# Fitting a nanobody to the strands of ribosomal protein bL21

How do you cover a surface where greasy side chains, polar backbone groups and charges of both signs lie close together? That is the problem at this site on bL21, a protein of the bacterial large ribosomal subunit. A binder has to bury hydrophobic surface while compensating any polar group that it takes out of water.

Target sequence: MFAIIETGGKQYRVEEGLELKVDLLKIEAGEKLDIDSVLLVDKDGDTKIGAPFIEGAKVECEVLGHSRGKKVVVFHKLPKKDARKTQGHRQDYTSIKVKSITA

Starting nanobody (VHH): DVQLVESGGGLVQPGGSLRLSCAASGFTDGTLFEGWFRQAPGKEREFIGAISLRYGSPFYAISEKGRFTISRDNSKNTLYLQMNSLRPEDTAVYYCAKLEPVDTENGLWHFYWGQGTLVTVSS

Predicted starting complex, target first:
Amino acid sequence: MFAIIETGGKQYRVEEGLELKVDLLKIEAGEKLDIDSVLLVDKDGDTKIGAPFIEGAKVECEVLGHSRGKKVVVFHKLPKKDARKTQGHRQDYTSIKVKSITA
Amino acid sequence: DVQLVESGGGLVQPGGSLRLSCAASGFTDGTLFEGWFRQAPGKEREFIGAISLRYGSPFYAISEKGRFTISRDNSKNTLYLQMNSLRPEDTAVYYCAKLEPVDTENGLWHFYWGQGTLVTVSS
């Protein structure tokens, strides 16, 4: 059984018990996270697909914590002009554990 | 470049039939599902049915009553929607869609949509 969810403008394939990193969410570690933006649920060939989301479907998760990836330095040939230094941004992630998929 | 192109739409009388085609290019062999949706004017987009390339069988929305048949020609990488016994309520823009992996190491997938083809069922 798996689902396709959407969070942070990205889509992820998830299954019960999976731990994954998604783009940063403003939810404390240990908190419950319910994702209702569920595009698809497949249960052993019994597939539901939303348009775009399946009504009543949700993926229940636990927030495990937050982490930082590599610092992203955007290099746009900026030496040719006065650069804006907003590109020192780090990619921040939220780790979640999928507890259940309800469709 | 990933591209879906629907064709075969047009004006048809009630009770008539149409076969829609969805030609796909730029996709990998990782496609998991491909299917058909429609959107009538002023309405939400509605799922019609899909084929799972993993399980090979088409499946349809509960409201589907055996009037629509989904099939695929693997040699042409083309998805079909055969629509029979058409009614005015079937008037909509019909879209095909594919679910493709983007980055399997990070669990990223994406639904791609075509531009749509208009079907008008009218006397």

All structures and binding outcomes here are computational predictions, and none has been measured. Numbering runs sequentially along each chain and follows no antibody scheme.

In the starting model, the nanobody's CDR3 lies along the target strand from K10 to R13 and also reaches target I4 and L39. CDR1, CDR2 and the framework cover target F2, L40, T47 and I49 in strands, and G45 and A51 in loops. Each candidate is made from the best design so far, the incumbent, and compared with it.

## 1. F111I

F111I in CDR3 is predicted to impair binding. The phenylalanine rests against target L39 while its backbone hydrogen-bonds to target Q11. Isoleucine cannot be placed reliably, so its contacts are unknown, but a shorter, β-branched side chain may be a poor substitute for the ring.

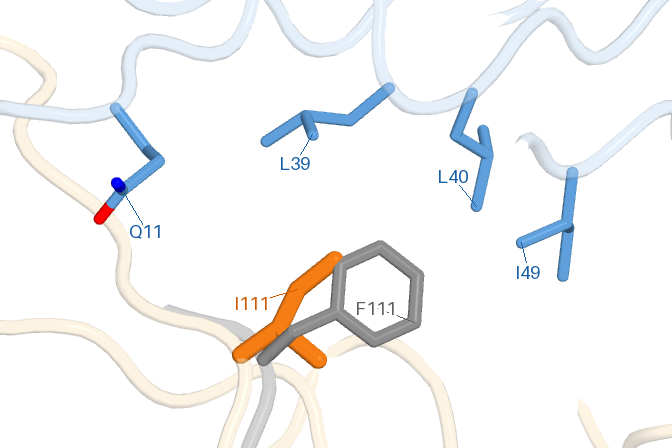
F111I near target Q11, L39, L40 and I49, with the old side chain in gray, the new one in orange and target residues in blue. Here and below, any dashes link polar atoms that lie close in one sampled model; the discussion ignores those that don't recur across predictions.

## 2. Y55R + L108E

Y55R in CDR2 plus L108E in CDR3 leaves computed binding about the same. Arginine touches target G45 just as tyrosine does. Glutamate keeps the leucine's contact with target Y12 but loses the one with K10, and a close approach of like charges, binder R54 and target R13, disappears. Gains and losses may be cancelling, and the starting design remains the incumbent.

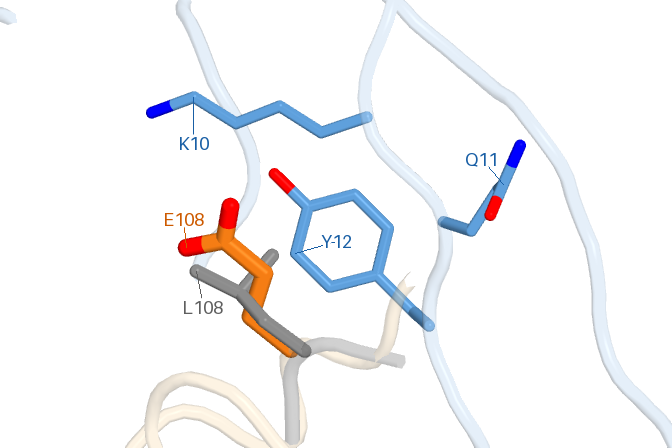
L108E beside target K10, Q11 and Y12.

## 3. Y55R + L108K

Y55R + L108K gives a predicted loss. The model cannot say whether the old contacts with target G45, K10 and Y12 survive. However, this candidate differs from the previous one only at binder position 108, so lysine fares worse there than glutamate. Repulsion from target K10 is a reasonable inference.

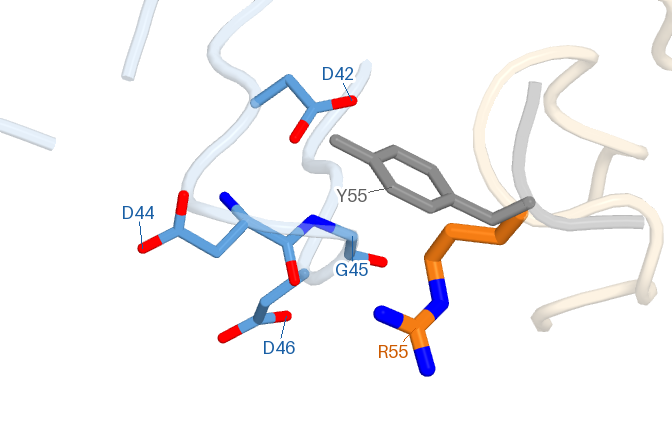
Y55R laid onto the incumbent's pose, near target D42, D44, G45 and D46.

## 4. G107V + W109E

Computed binding goes down with G107V + W109E in CDR3. Binder G107 and W109 pair backbone to backbone with target R13 and Q11, respectively, and the tryptophan also lies against R13. The new geometry is uncertain. Valine might crowd the pairing, or glutamate might fail to replace the ring's packing, and this pair cannot separate the two.

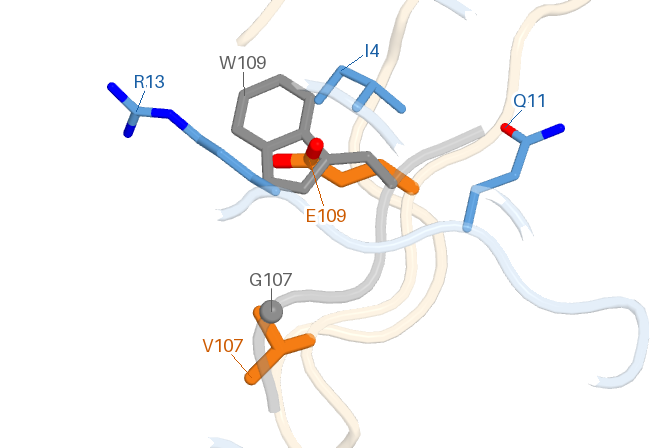
G107V + W109E superimposed on the incumbent's pose, with target I4, Q11 and R13.

## 5. N106F + F111T

By the model, the CDR3 pair N106F + F111T is less likely to bind. Binder N106 only grazes target Y12, whereas F111 engages target L39 and Q11. Neither replacement has a dependable position. The result agrees with candidate 1 in suggesting that the ring at 111 matters, although N106F could contribute.

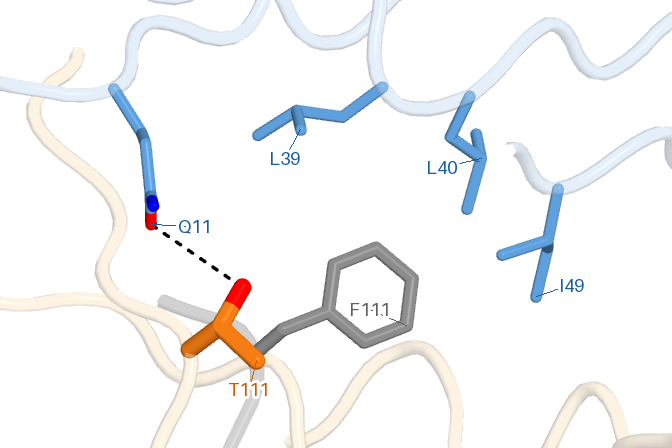
F111T with target Q11, L39, L40 and I49.

## 6. W109Y

W109Y makes no appreciable difference to predicted binding. Tyrosine preserves both the backbone hydrogen bond with target Q11 and the packing against R13, and neighbouring binder H110 gains a hydrogen bond to Q11. A smaller aromatic ring apparently does the same job, but the extra bond brings no clear advantage, and the incumbent keeps W109.

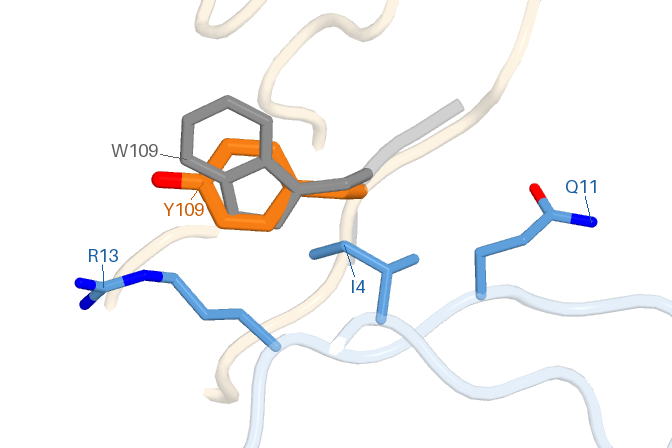
W109Y alongside target I4, Q11 and R13.

## 7. F59W + L108I

The candidate carrying F59W in CDR2 and L108I in CDR3 is predicted to bind more weakly. Binder F59 covers target T47 and I49, and L108 sits against target K10 and Y12. Both mutations retain hydrophobic character, so shape may be the problem. With the new contacts unresolved, neither can be singled out.

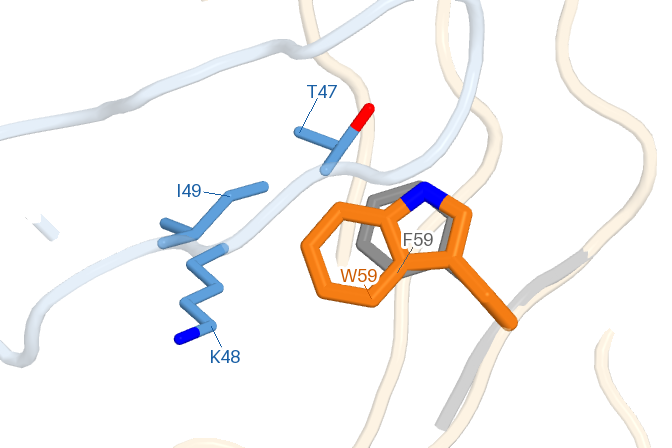
F59W overlaid on the incumbent's pose, beside target T47, K48 and I49.

## 8. Y55L

With Y55L, computed binding is essentially unchanged, and the incumbent stays. The tyrosine leans on target G45, in a loop, while the leucine's placement is unclear. The tie suggests that an aromatic ring is dispensable at this position.

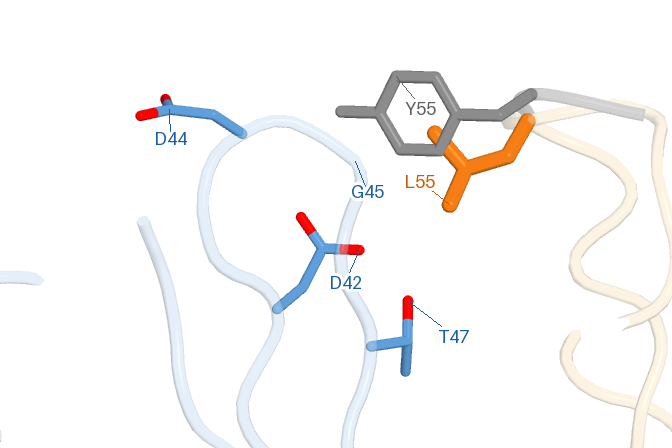
Y55L near target D42, D44, G45 and T47.

## 9. W109D

W109D is a predicted loss. The model gives no trustworthy picture of what replaces the tryptophan's contacts with target Q11 and R13. An acid near arginine may look attractive, yet both candidates with an acid at 109 lose ground while tyrosine holds level. This position probably benefits from a broad ring against the arginine side chain.

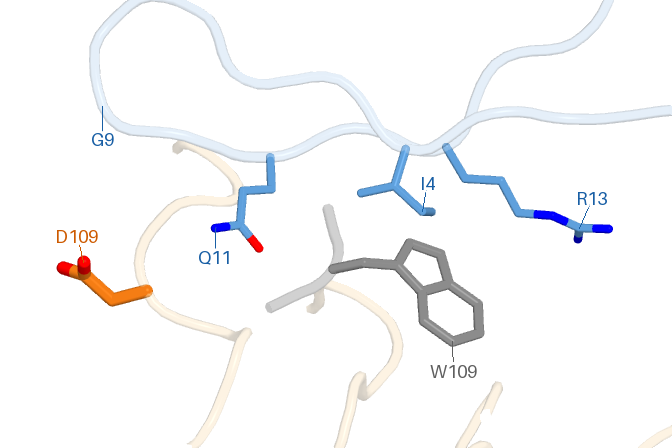
W109D laid onto the incumbent's pose, with target I4, G9, Q11 and R13.

## 10. G107N

G107N is predicted to improve binding greatly. Asparagine retains the backbone hydrogen bond with target R13 and adds packing against target L20, while binder H110 now settles against target Q11. The likely explanation is that a side chain fills space that glycine leaves empty, and it may also make the loop less flexible. This candidate becomes the incumbent.

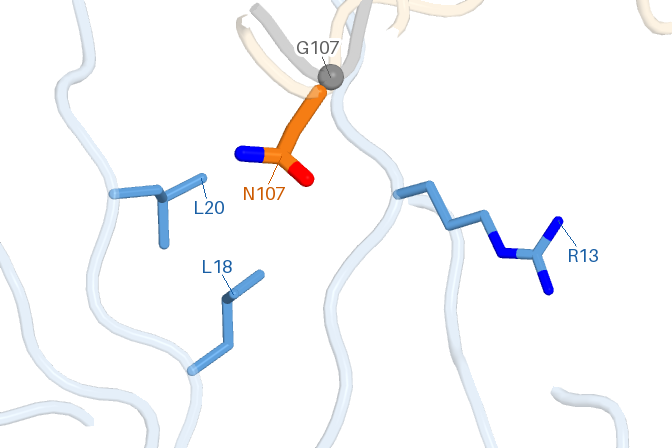
G107N beside target R13, L18 and L20.

## 11. N107S

N107S takes computed binding down from the new incumbent. Serine still pairs with the backbone of target R13, but the L20 contact goes, as does the packing of binder H110 on target Q11. Serine thus resembles glycine here, which supports the idea that asparagine's reach matters. N107 stays.

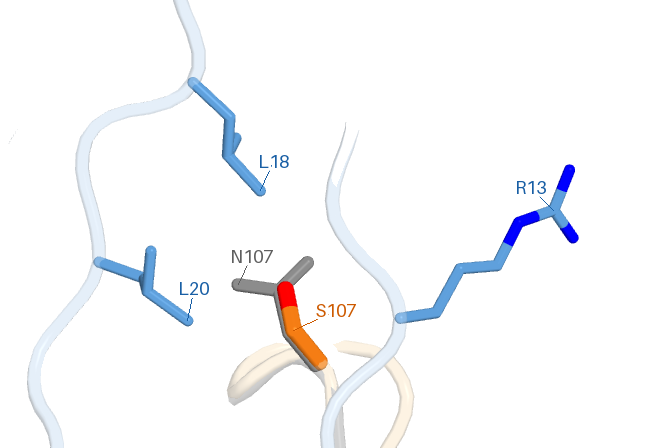
N107S with target R13, L18 and L20.

## 12. L99W

L99W in CDR3 produces a large predicted loss. Leucine touches target I4, and tryptophan extends that to L40 and I49. Elsewhere, however, binder N107 loses its packing on target L20, H110 on Q11, and F111 on L39. The bulky ring seems to gain its local contacts by unseating the rest of CDR3, a good reason to inspect the whole interface after any mutation.

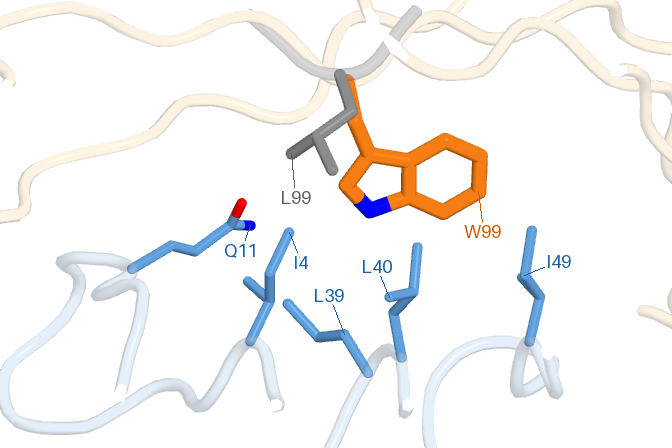
L99W among target I4, Q11, L39, L40 and I49.

## 13. L99Q + H110T

L99Q + H110T is far less likely to bind, by the model. The original CDR3 residues rest on target I4 and Q11, respectively, and neither replacement can be located with confidence. A polar amide may suit I4 poorly, and threonine may fall short of Q11, but their shares of the loss are unknown.

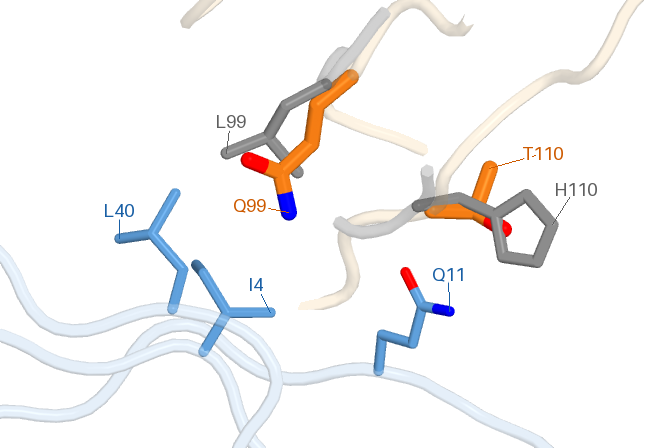
L99Q + H110T near target I4, Q11 and L40.

## 14. S52N + Y55R

Computed binding goes up with S52N + Y55R in CDR2. Position 52 has no persistent target contact before or after, and position 55 touches target G45 either way, so the contacts do not explain the gain. Arginine might benefit from the nearby target acids D42 and D44, or asparagine might shape the loop, but neither mutation is tested alone. Both join N107 in the incumbent.

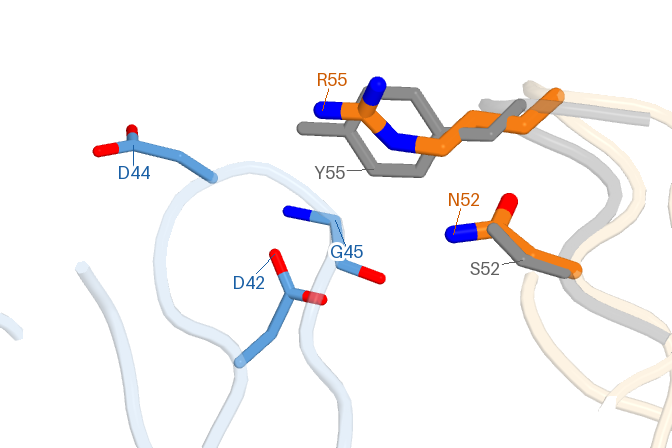
S52N + Y55R with target D42, D44 and G45.

## 15. F33Y

Adding F33Y in CDR1 gives a predicted gain. Phenylalanine contacts target L40, T47 and I49. Tyrosine gives up I49, keeps L40 and T47, and forms hydrogen bonds with target D42 and T47. Binder R55 also gains a salt bridge to D42. The hydroxyl appears to suit this boundary between hydrophobic and polar surface, and Y33 is carried forward.

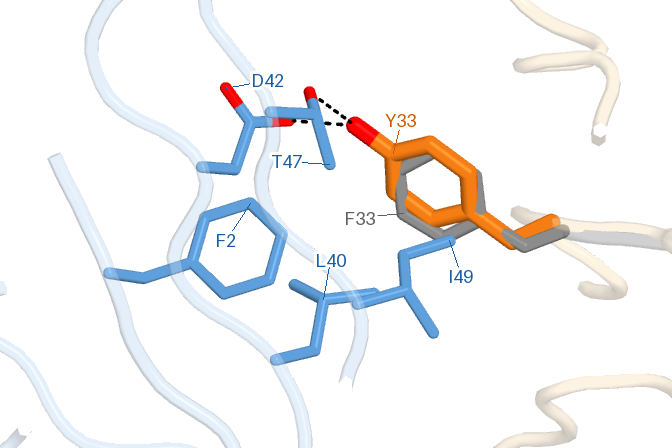
F33Y among target F2, L40, D42, T47 and I49.

## 16. H110Y

Predicted binding holds steady with H110Y. Histidine lies against target Q11, and tyrosine reaches K10 as well. Touching a flexible lysine side chain may simply be worth little, and the incumbent retains H110.

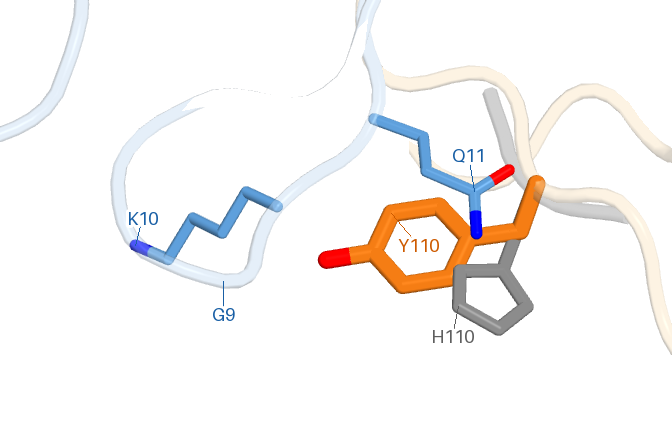
H110Y beside target G9, K10 and Q11.

## 17. A50L + L108S

A50L in CDR2 plus L108S in CDR3 is predicted to impair binding severely. Binder A50 just brushes target I49, while L108 covers target K10 and Y12. The mutated residues have no reliable placement. Leucine might overfill the space by I49 and serine might sacrifice packing on Y12, but either or both could be responsible.

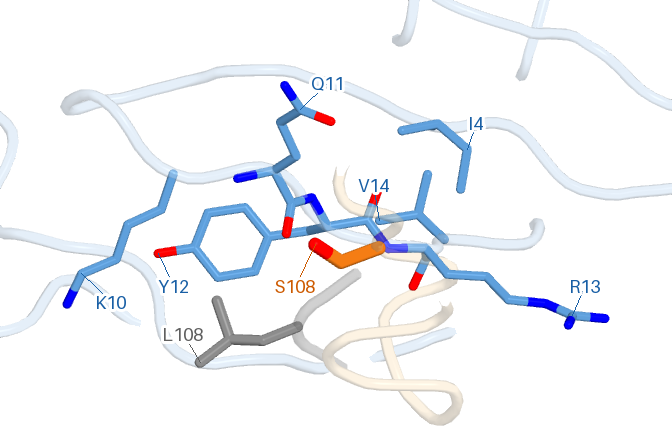
L108S superimposed on the incumbent's pose, with target I4 and the stretch from K10 to V14.

## What the predictions favor

The best design overall carries F33Y + S52N + Y55R + G107N. It is predicted to bind far more tightly than the start, and its interface is modelled with confidence.

Final sequence: DVQLVESGGGLVQPGGSLRLSCAASGFTDGTLYEGWFRQAPGKEREFIGAINLRRGSPFYAISEKGRFTISRDNSKNTLYLQMNSLRPEDTAVYYCAKLEPVDTENNLWHFYWGQGTLVTVSS

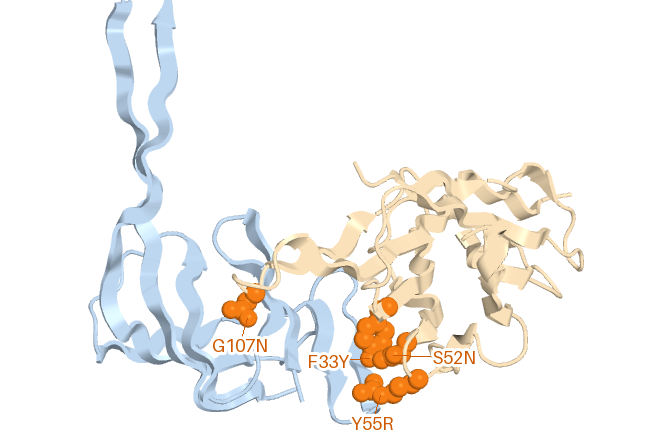
The final complex, with the target in pale blue, the binder in pale orange and the side chains changed by F33Y + S52N + Y55R + G107N as orange spheres.

The predictions favor a CDR3 whose backbone pairs with target Q11 and R13 and whose side chains pack around that pairing. In the binder, this means asparagine at 107 to reach target L20, tryptophan or tyrosine at 109 against target R13, and phenylalanine at 111 over target L39 and L40. Leucine suits both position 99, on target I4, and position 108, on target K10 and Y12. Position 110 accepts histidine or tyrosine.

Around target I49, the modelled interface uses the aromatic binder residues F37, F47 and F59, while binder L32 covers target F2 and binder R45 touches target A51. None of these is tested on its own. Near target D42, the favored arrangement is a tyrosine at binder position 33 that both packs and hydrogen-bonds, with a salt bridge from binder R55, which is introduced together with N52.

The predictions argue against acids at binder position 109, lysine at 108, glycine or serine at 107, smaller nonaromatic residues at 111 and a bulky ring at 99. A polar residue at 99 and serine at 108 are also suspect, though only from paired mutations. Throughout, an added contact is most promising when it leaves the existing CDR3 contacts in place.